# Nanobody recognition of a DUF6578 domain-containing protein from Micropruina sp.

Target: MTVEIVVGGWEHECCGPEIRLNDIVRWDVRAGADGVRHATHHQVEDVSGTVRGRVAELALLDQATGGRIPIDRVPSGGALVGNQAADDPMVTRLDTGETVRLSGAAQFLVCVQPG

Starting nanobody, numbered sequentially along its chain, as is the target: EVQLLESGGGLVQAGDSLRLSCAASGRTSSLAVMGWFRQAPGKEREFVAAIELRDDITYYADSVKGRFTISRDNAKNTVYLQMNSLKPEDTAIYYCAAIRPPHIIIIDTKRGYYYWGQGTQVTVSS

Here is the predicted structure of the unmutated complex.
């Protein structure tokens, strides 16, 4: 069973790294108002837990439909906002093979298999 | 700024043991993870082992599990890699590396590490 983490917004834009399938991660997370786990990059008092495991699935969140578009990687925050970064804001949709350019408005779902 | 200094490399025979050390200096209170990577000639730098400095949780590449042990000196910001039952395929330059907080921590790939040492050569002869 996987743990789902939402990634995006100013926290990812500030300091978020590129995330790839099969990365072994350790994330301090917070519960949002909706109970959904959100990544945090900051020393905030509202951290509610730590997720450790392997990235099993990555998706771009489609806010209009609530759907998930499977993708090959999450770009770094720097790449998404056009700062100097080692990577770029291009992702491949795994359902279509299509390459899509993303921006800082994008939000992502990272599914971690604990373990 | 943090500096990492590896020591303990050398020439050994297959089956021998060797212990590497990595001393961290500078603003070391900001470090979250220290680890080891290695690079054999003509190959990409690959993950070997890592330890979380807050709670001592350890991670190992499959190729070294059961033979290598990562540990640290709580007082000295020093990590050790105890390498037992060495094989010729362990021959590589071994690099110490570190991750700084408060970032998302990606343990098993060089992409997640910000600070790097200069490396120490380990050669295992048959």
């Amino acid at each position: 069973m996987t743990v789902e983490i939402v990634v995006g917004g100013w926290e990812h834009e500030c300091c978020g790294p590129e995330i790839r399938l099969n990365d072994i991660v350790r994330w301090d997370v917070r519960a949002g108002a909706d109970g959904v786990r959100h990544a945090t990059h900051h020393q905030v008092e509202d951290v509610s837990g730590t997720v450790r495991g392997r990235v099993a699935e990555l998706a771009l969140l489609d806010q209009a439909t609530g759907g998930r578009i499977p993708i090959d990687r999450v770009p770094s925050g720097g790449a998404l906002v056009g700062n100097q970064a080692a990577d770029d804001p291009m992702v491949t949709r795994l359902d279509t093979g299509e390459t899509v350019r993303l921006s800082g408005a994008a939000q992502f779902l990272v599914c971690v298999q604990p373990g | 700024e943090v500096q990492l200094l590896e020591s303990g490399g050398g020439l050994v025979q297959a089956g021998d043991s060797l212990r590497l050390s990595c001393a961290a200096s500078g603003r070391t209170s900001s470090l979250a993870v220290m680890g080891w990577f290695r690079q054999a000639p003509g190959k990409e730098r690959e993950f070997v082992a890592a330890i979380e400095l807050r709670d001592d949780i350890t991670y190992y590449a499959d190729s070294v599990k059961g033979r290598f042990t990562i540990s640290r000196d709580n007082a000295k910001n020093t990590v050790y890699l105890q390498m037992n039952s060495l094989k010729p395929e362990d021959t590589a330059i071994y690099y110490c590396a570190a991750i700084r907080p408060p970032h998302i921590i990606i343990i098993d790939t060089k992409r997640g590490y910000y600070y790097w040492g200069q490396g120490t050569q380990v050669t295992v002869s048959s």

Every structure and binding outcome described here is a computational prediction, not a measurement.

## 1. Binder positions 52 and 104

Following changes of glutamate 52 to glutamine and isoleucine 104 to valine, the complex shows severely impaired predicted binding relative to the parent, the best design so far. In the parent, Glu52 of the CDR2 loop forms salt bridges with target Arg26 and Arg52, while Ile104 of CDR3 rests against target Pro17, Trp27 and His41.

The variant cannot be placed reliably on the target, so its contacts are unknown. Glutamine removes a charge and valine shortens a hydrophobic side chain, and either could be responsible. The parent is retained.

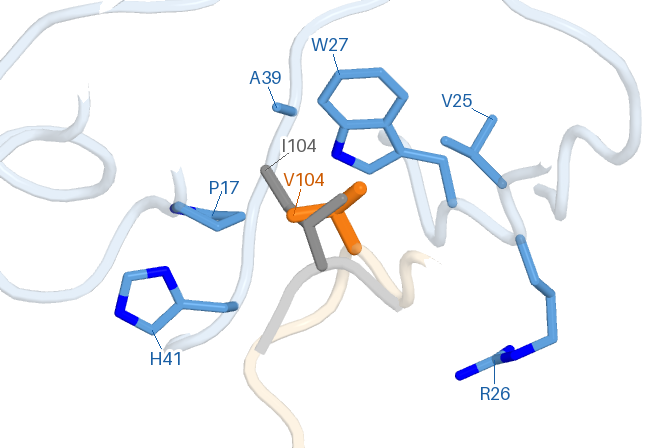
Isoleucine 104 to valine near target Pro17, Trp27 and His41, with the old side chain gray, the new one orange and target residues blue. Only one of the repeated predictions is pictured each time, with dashes for its possible hydrogen bonds; the text follows the consensus of the predictions, so the two can differ.

## 2. Binder positions 54 and 107

With arginine 54 changed to lysine and isoleucine 107 to valine, the binder may well bind less avidly, the prediction suggests. Arg54 of CDR2 forms a salt bridge with target Asp28, despite lying near the like charges of target Arg26 and Arg52. Lys54 makes no lasting contact.

In CDR3, Val107 keeps the main-chain hydrogen bond to target Ile24 but loses the packing that isoleucine provides there. Both conservative changes thus give up an interaction, and neither is kept.

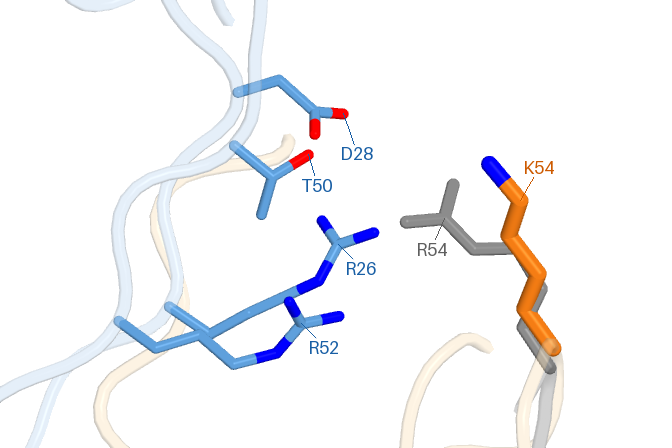
Arginine 54 to lysine, with target Arg26, Asp28 and Arg52.

## 3. Binder positions 55 and 59

The binder bearing changes of aspartate 55 to serine and tyrosine 59 to phenylalanine is predicted to fall far short of the parent. In the parent's CDR2, Asp55 pairs with target Arg52 and Tyr59 lies against target Ile24.

No dependable binding geometry emerges for the variant. Serine cannot form the salt bridge, while phenylalanine keeps the ring and lacks only the hydroxyl. Their effects cannot be separated, and both are discarded.

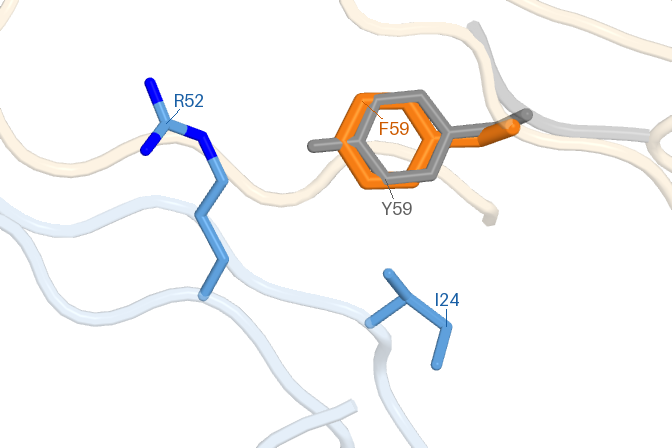
Tyrosine 59 to phenylalanine, with target Ile24 and Arg52.

## 4. Binder positions 104 and 107

In this model, changing isoleucine 104 to valine and isoleucine 107 to threonine appears to leave the binder much worse at binding the target. The two isoleucines meet separate nonpolar sites, the first around target Trp27 and the second at target Ile24.

The variant's position on the target is uncertain. Both replacements are smaller and threonine is also polar, so a loss of hydrophobic contact is a reasonable inference. The parent stands.

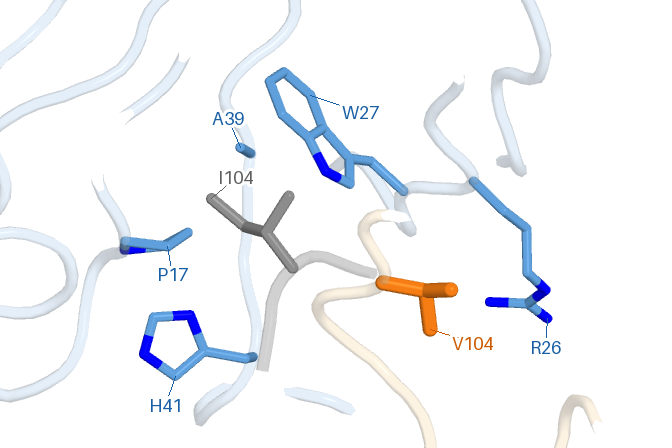
Isoleucine 104 to valine, with target Pro17, Trp27, Ala39 and His41.

## 5. Binder positions 59 and 107

If tyrosine 59 is changed to phenylalanine and isoleucine 107 to arginine, predicted binding is far poorer. Both parental residues touch target Ile24, and the variant has no trustworthy docked arrangement to compare with theirs.

A long, charged arginine is probably a poor partner for that aliphatic side chain. Phe59 also appears in variant 3, however, and may share the responsibility. Neither change goes forward.

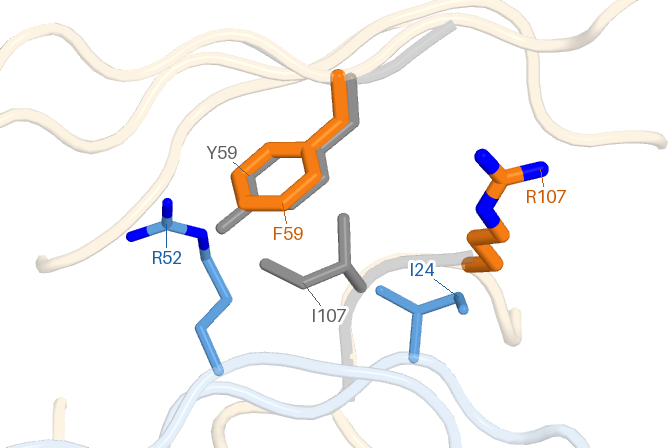
Tyrosine 59 to phenylalanine and isoleucine 107 to arginine, with target Ile24 and Arg52.

## 6. Binder positions 105 and 108

Carrying changes of isoleucine 105 to leucine and aspartate 108 to asparagine, the modelled complex appears more stable than the parent's. Leu105 preserves both the packing and the main-chain hydrogen bond with target Arg26, and adds a backbone hydrogen bond to target Trp27.

Asp108 sits close to target Asp23, a like charge. Neutral Asn108 lies against that aspartate, keeps its contacts with target Ile24 and gains a hydrogen bond to the backbone of target Asn22. Relief of repulsion plausibly helps, although neither change is tested alone. Binder Pro102 loses contact with target His41. This variant becomes the parent.

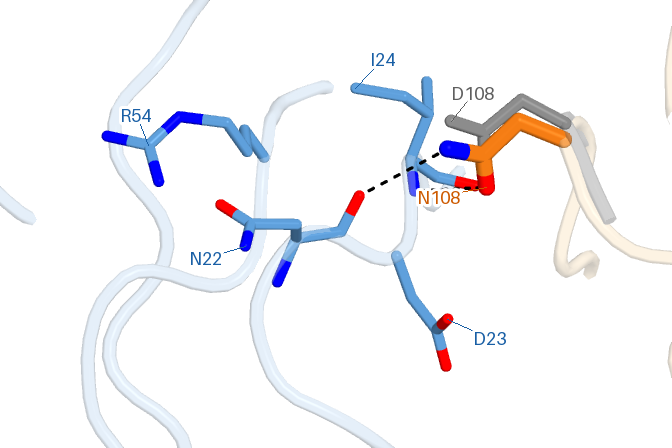
Aspartate 108 to asparagine, with target Asn22, Asp23 and Ile24.

## 7. Binder positions 57 and 111

Following changes of isoleucine 57 to leucine and arginine 111 to valine, the complex shows greatly impaired predicted binding. Ile57 of CDR2 leans on target Arg52. Arg111 of CDR3 lies along target Glu18 and Arg20, hydrogen-bonds to the Glu18 backbone and forms salt bridges with Glu18 and Asp23.

The variant finds no well-defined placement. Valine can supply none of arginine's polar interactions, which makes it the likelier cause, though Leu57 cannot be excluded. Both changes are dropped.

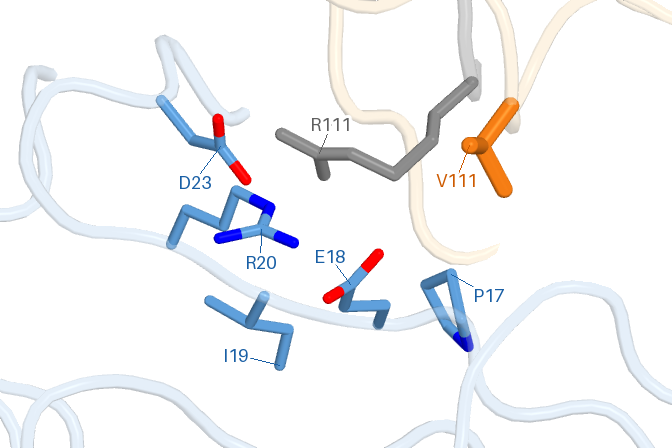
Arginine 111 to valine, with target Glu18, Arg20 and Asp23.

## 8. Binder position 104

With isoleucine 104 changed to leucine, the binder is expected to bind the target more avidly. Leu104 retains the contacts with target Pro17, Trp27 and His41 and also reaches target Ala39.

As the only change, leucine can take the credit. It has the same volume as isoleucine but branches farther from the backbone, which apparently fits this largely nonpolar site better. Leu104 is carried forward.

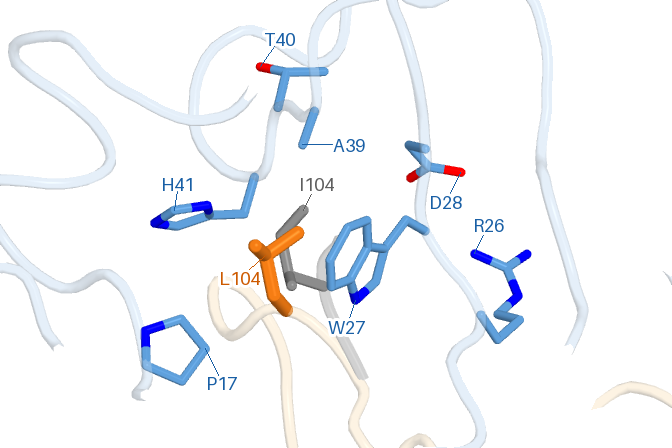
Isoleucine 104 to leucine, with target Pro17, Trp27, Ala39 and His41.

## 9. Binder positions 55 and 102

The binder bearing changes of aspartate 55 to glutamate and proline 102 to glycine outperforms the parent in the prediction. Glu55 keeps the salt bridge to target Arg52 with a longer side chain. In CDR3, the contact of Pro102 with target His42 gives way to a glancing one between Gly102 and target Arg26.

Neighbouring binder His103 now packs against target Asp28 and hydrogen-bonds with it, perhaps because glycine frees the loop. Meanwhile, binder Leu104 loses target Pro17, Leu105 loses its bond to target Trp27, and Arg111 stops packing against target Glu18. This mixed exchange does not clearly explain the gain. Both changes enter the parent.

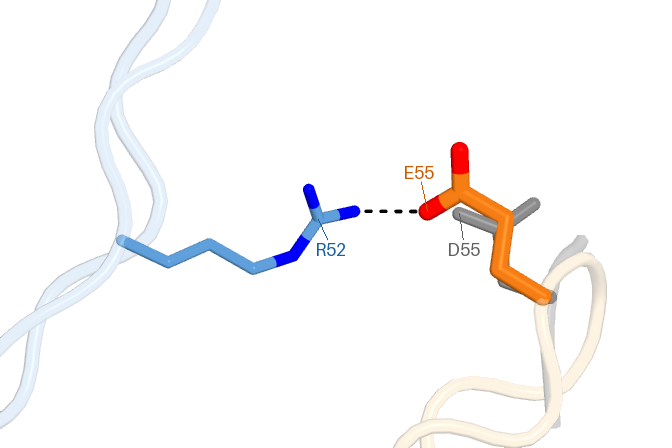
Aspartate 55 to glutamate, with target Arg52.

## 10. Binder positions 101 and 114

In this model, changing proline 101 to arginine and tyrosine 114 to histidine appears to leave the binder better at binding the target. Neither CDR3 position makes persistent contact with the target before or after, so any effect is presumably indirect, perhaps through loop shape.

Binder Glu55 gains a salt bridge to target Arg26, Leu104 recovers target Pro17, and Leu105 regains its backbone bond to target Trp27. The contacts between binder His103 and target Asp28 disappear. The two changes are adopted together.

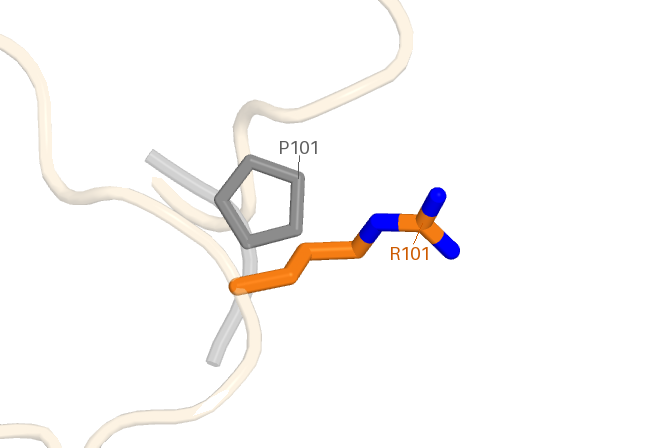
Proline 101 to arginine, with no target residue near enough to be drawn.

## 11. Binder positions 105 and 106

If leucine 105 is changed to glutamate and isoleucine 106 to asparagine, predicted binding is much poorer. Glu105 keeps the contacts with target Arg26 and adds a salt bridge to it, but loses the backbone bond to target Trp27. Asn106 hydrogen-bonds to Trp27 while giving up isoleucine's packing against target Pro17 and Asp23.

Binder His103 re-engages target Asp28, but Glu52 loses its packing against target Arg26, Glu55 its salt bridge to that arginine, and Leu104 its contact with target Ala39. The new polar interactions seem not to repay the lost packing, and Glu105 may compete with CDR2 for Arg26. The parent is retained.

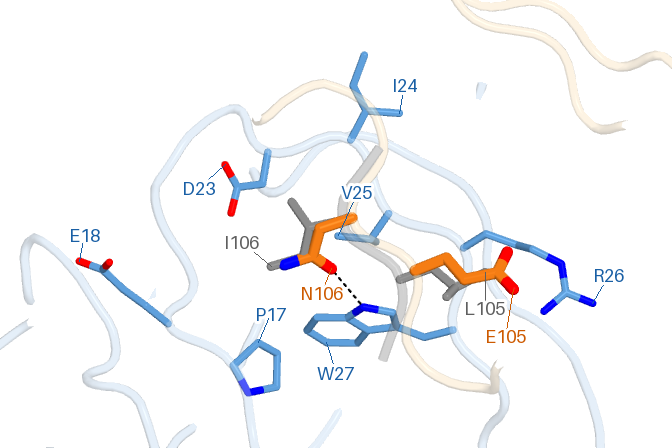
Leucine 105 to glutamate and isoleucine 106 to asparagine, with target Pro17, Asp23, Arg26 and Trp27.

## 12. Binder positions 57 and 104

Carrying changes of isoleucine 57 to threonine and leucine 104 to isoleucine, the modelled complex appears less stable than the parent's. Thr57 only grazes target Arg52, whose side chain the larger isoleucine lies against.

Ile104 keeps target Pro17, Trp27 and His41 but no longer reaches Ala39, reversing what variant 8 achieves. Both losses may contribute, and neither change is kept.

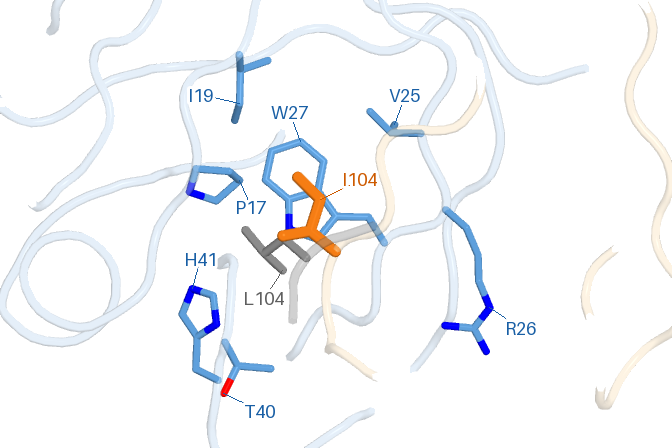
Leucine 104 to isoleucine, with target Pro17, Trp27 and His41.

## 13. Binder positions 104 and 105

Following changes of leucine 104 to isoleucine and leucine 105 to methionine, the complex shows impaired predicted binding. Met105 reproduces leucine's contacts with target Arg26 and Trp27, whereas Ile104 again misses target Ala39.

Together with variant 8, this points to position 104 as the probable cause, although methionine is not shown to be harmless. Both leucines stay.

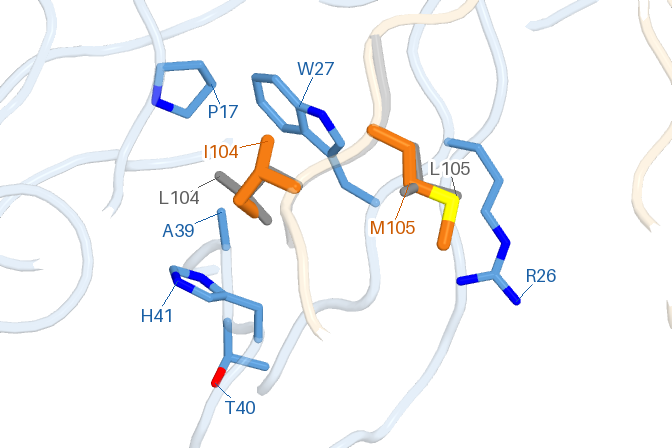
Leucine 104 to isoleucine and leucine 105 to methionine, with target Arg26, Trp27, Ala39 and His41.

## 14. Binder positions 106 and 111

With isoleucine 106 changed to arginine and arginine 111 to histidine, the binder is expected to bind far less avidly. Arg106 still touches target Pro17 but loses target Asp23, forming no salt bridge despite their opposite charges.

His111, shorter and mostly neutral, keeps none of arginine's contacts with target Glu18, Arg20 or Asp23. A positive charge at 106 apparently cannot stand in for the one at 111. The parent is unchanged.

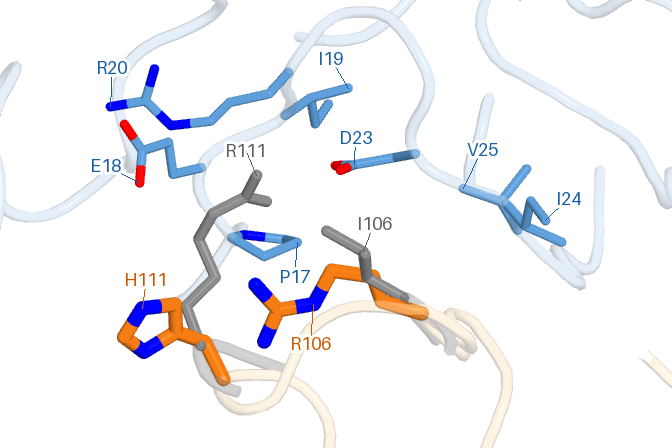
Isoleucine 106 to arginine and arginine 111 to histidine, with target Pro17, Glu18, Arg20 and Asp23.

## 15. Binder position 111

The binder bearing a change of arginine 111 to tyrosine is predicted to underperform the parent. Tyr111 makes no sustained contact, so the salt bridge to target Asp23, the hydrogen bond to the Glu18 backbone and the packing along Glu18 and Arg20 are all lost.

This single change isolates the value of arginine. Its reach and charge seem to outweigh any repulsion from target Arg20, consistent with the valine and histidine variants. Arg111 is kept.

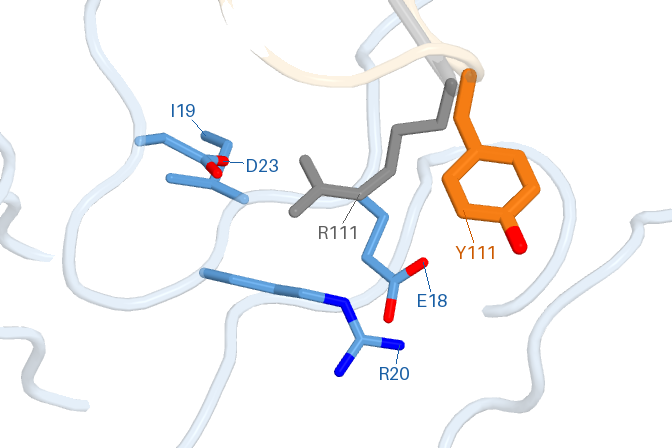
Arginine 111 to tyrosine, with target Glu18, Arg20 and Asp23.

## 16. Binder positions 59 and 107

In this model, changing tyrosine 59 to valine and isoleucine 107 to threonine appears to leave the binder far worse at binding the target. Both positions lose target Ile24, including the main-chain hydrogen bond from 107, and neither finds another stable partner.

The binder shifts on the target, and its Glu52 and Glu55 lose their salt bridges to target Arg26. Contact with Ile24 may therefore help to hold the whole interface in register. Neither change is adopted.

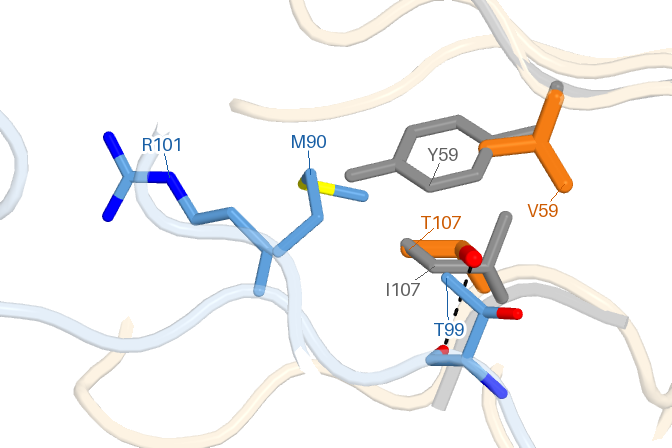
Tyrosine 59 to valine and isoleucine 107 to threonine, with the old binder overlaid on the new placement near target Met90, Thr99 and Arg101.

## The best design and what the target favors

Variant 10 is the best design overall, with a confidently modelled interface and far better predicted binding than the starting nanobody. It differs from the start at Glu55, Arg101, Gly102, Leu104, Leu105, Asn108 and His114.

Final sequence: EVQLLESGGGLVQAGDSLRLSCAASGRTSSLAVMGWFRQAPGKEREFVAAIELREDITYYADSVKGRFTISRDNAKNTVYLQMNSLKPEDTAIYYCAAIRRGHLLIINTKRGYHYWGQGTQVTVSS

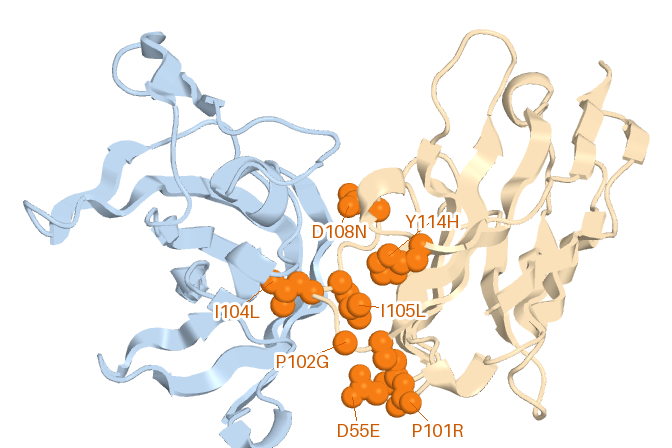
The final complex, with the target pale blue, the binder pale orange and the side chains that differ from the start as orange spheres.

The predictions favor a CDR3 that runs alongside a target strand, with the backbone of binder residues 105 and 107 hydrogen-bonded to target Arg26 and Ile24. Hydrophobic side chains suit this stretch: leucine at 104 for the site formed by target Pro17, Trp27, Ala39 and His41, leucine at 105 against Arg26, and isoleucine at 106 against Pro17. Binder Ile107 and Tyr59 both cover target Ile24.

Around this core, they favor matched charges. Binder glutamates at 52 and 55 face target Arg26 and Arg52, with Ile57 resting against the latter. Near target Asp23, the preferred residues are a neutral asparagine at 108 and an arginine at 111. Binder Arg101, Gly102 and His114 accompany predicted gains but have no established individual role.

The predictions argue against smaller or polar residues in the hydrophobic stretch, less coverage of target Ile24, removal of the CDR2 acids and replacement of Arg111. Only the preferences for Leu104 and Arg111 rest on single changes; the others are inferred from changes made in pairs.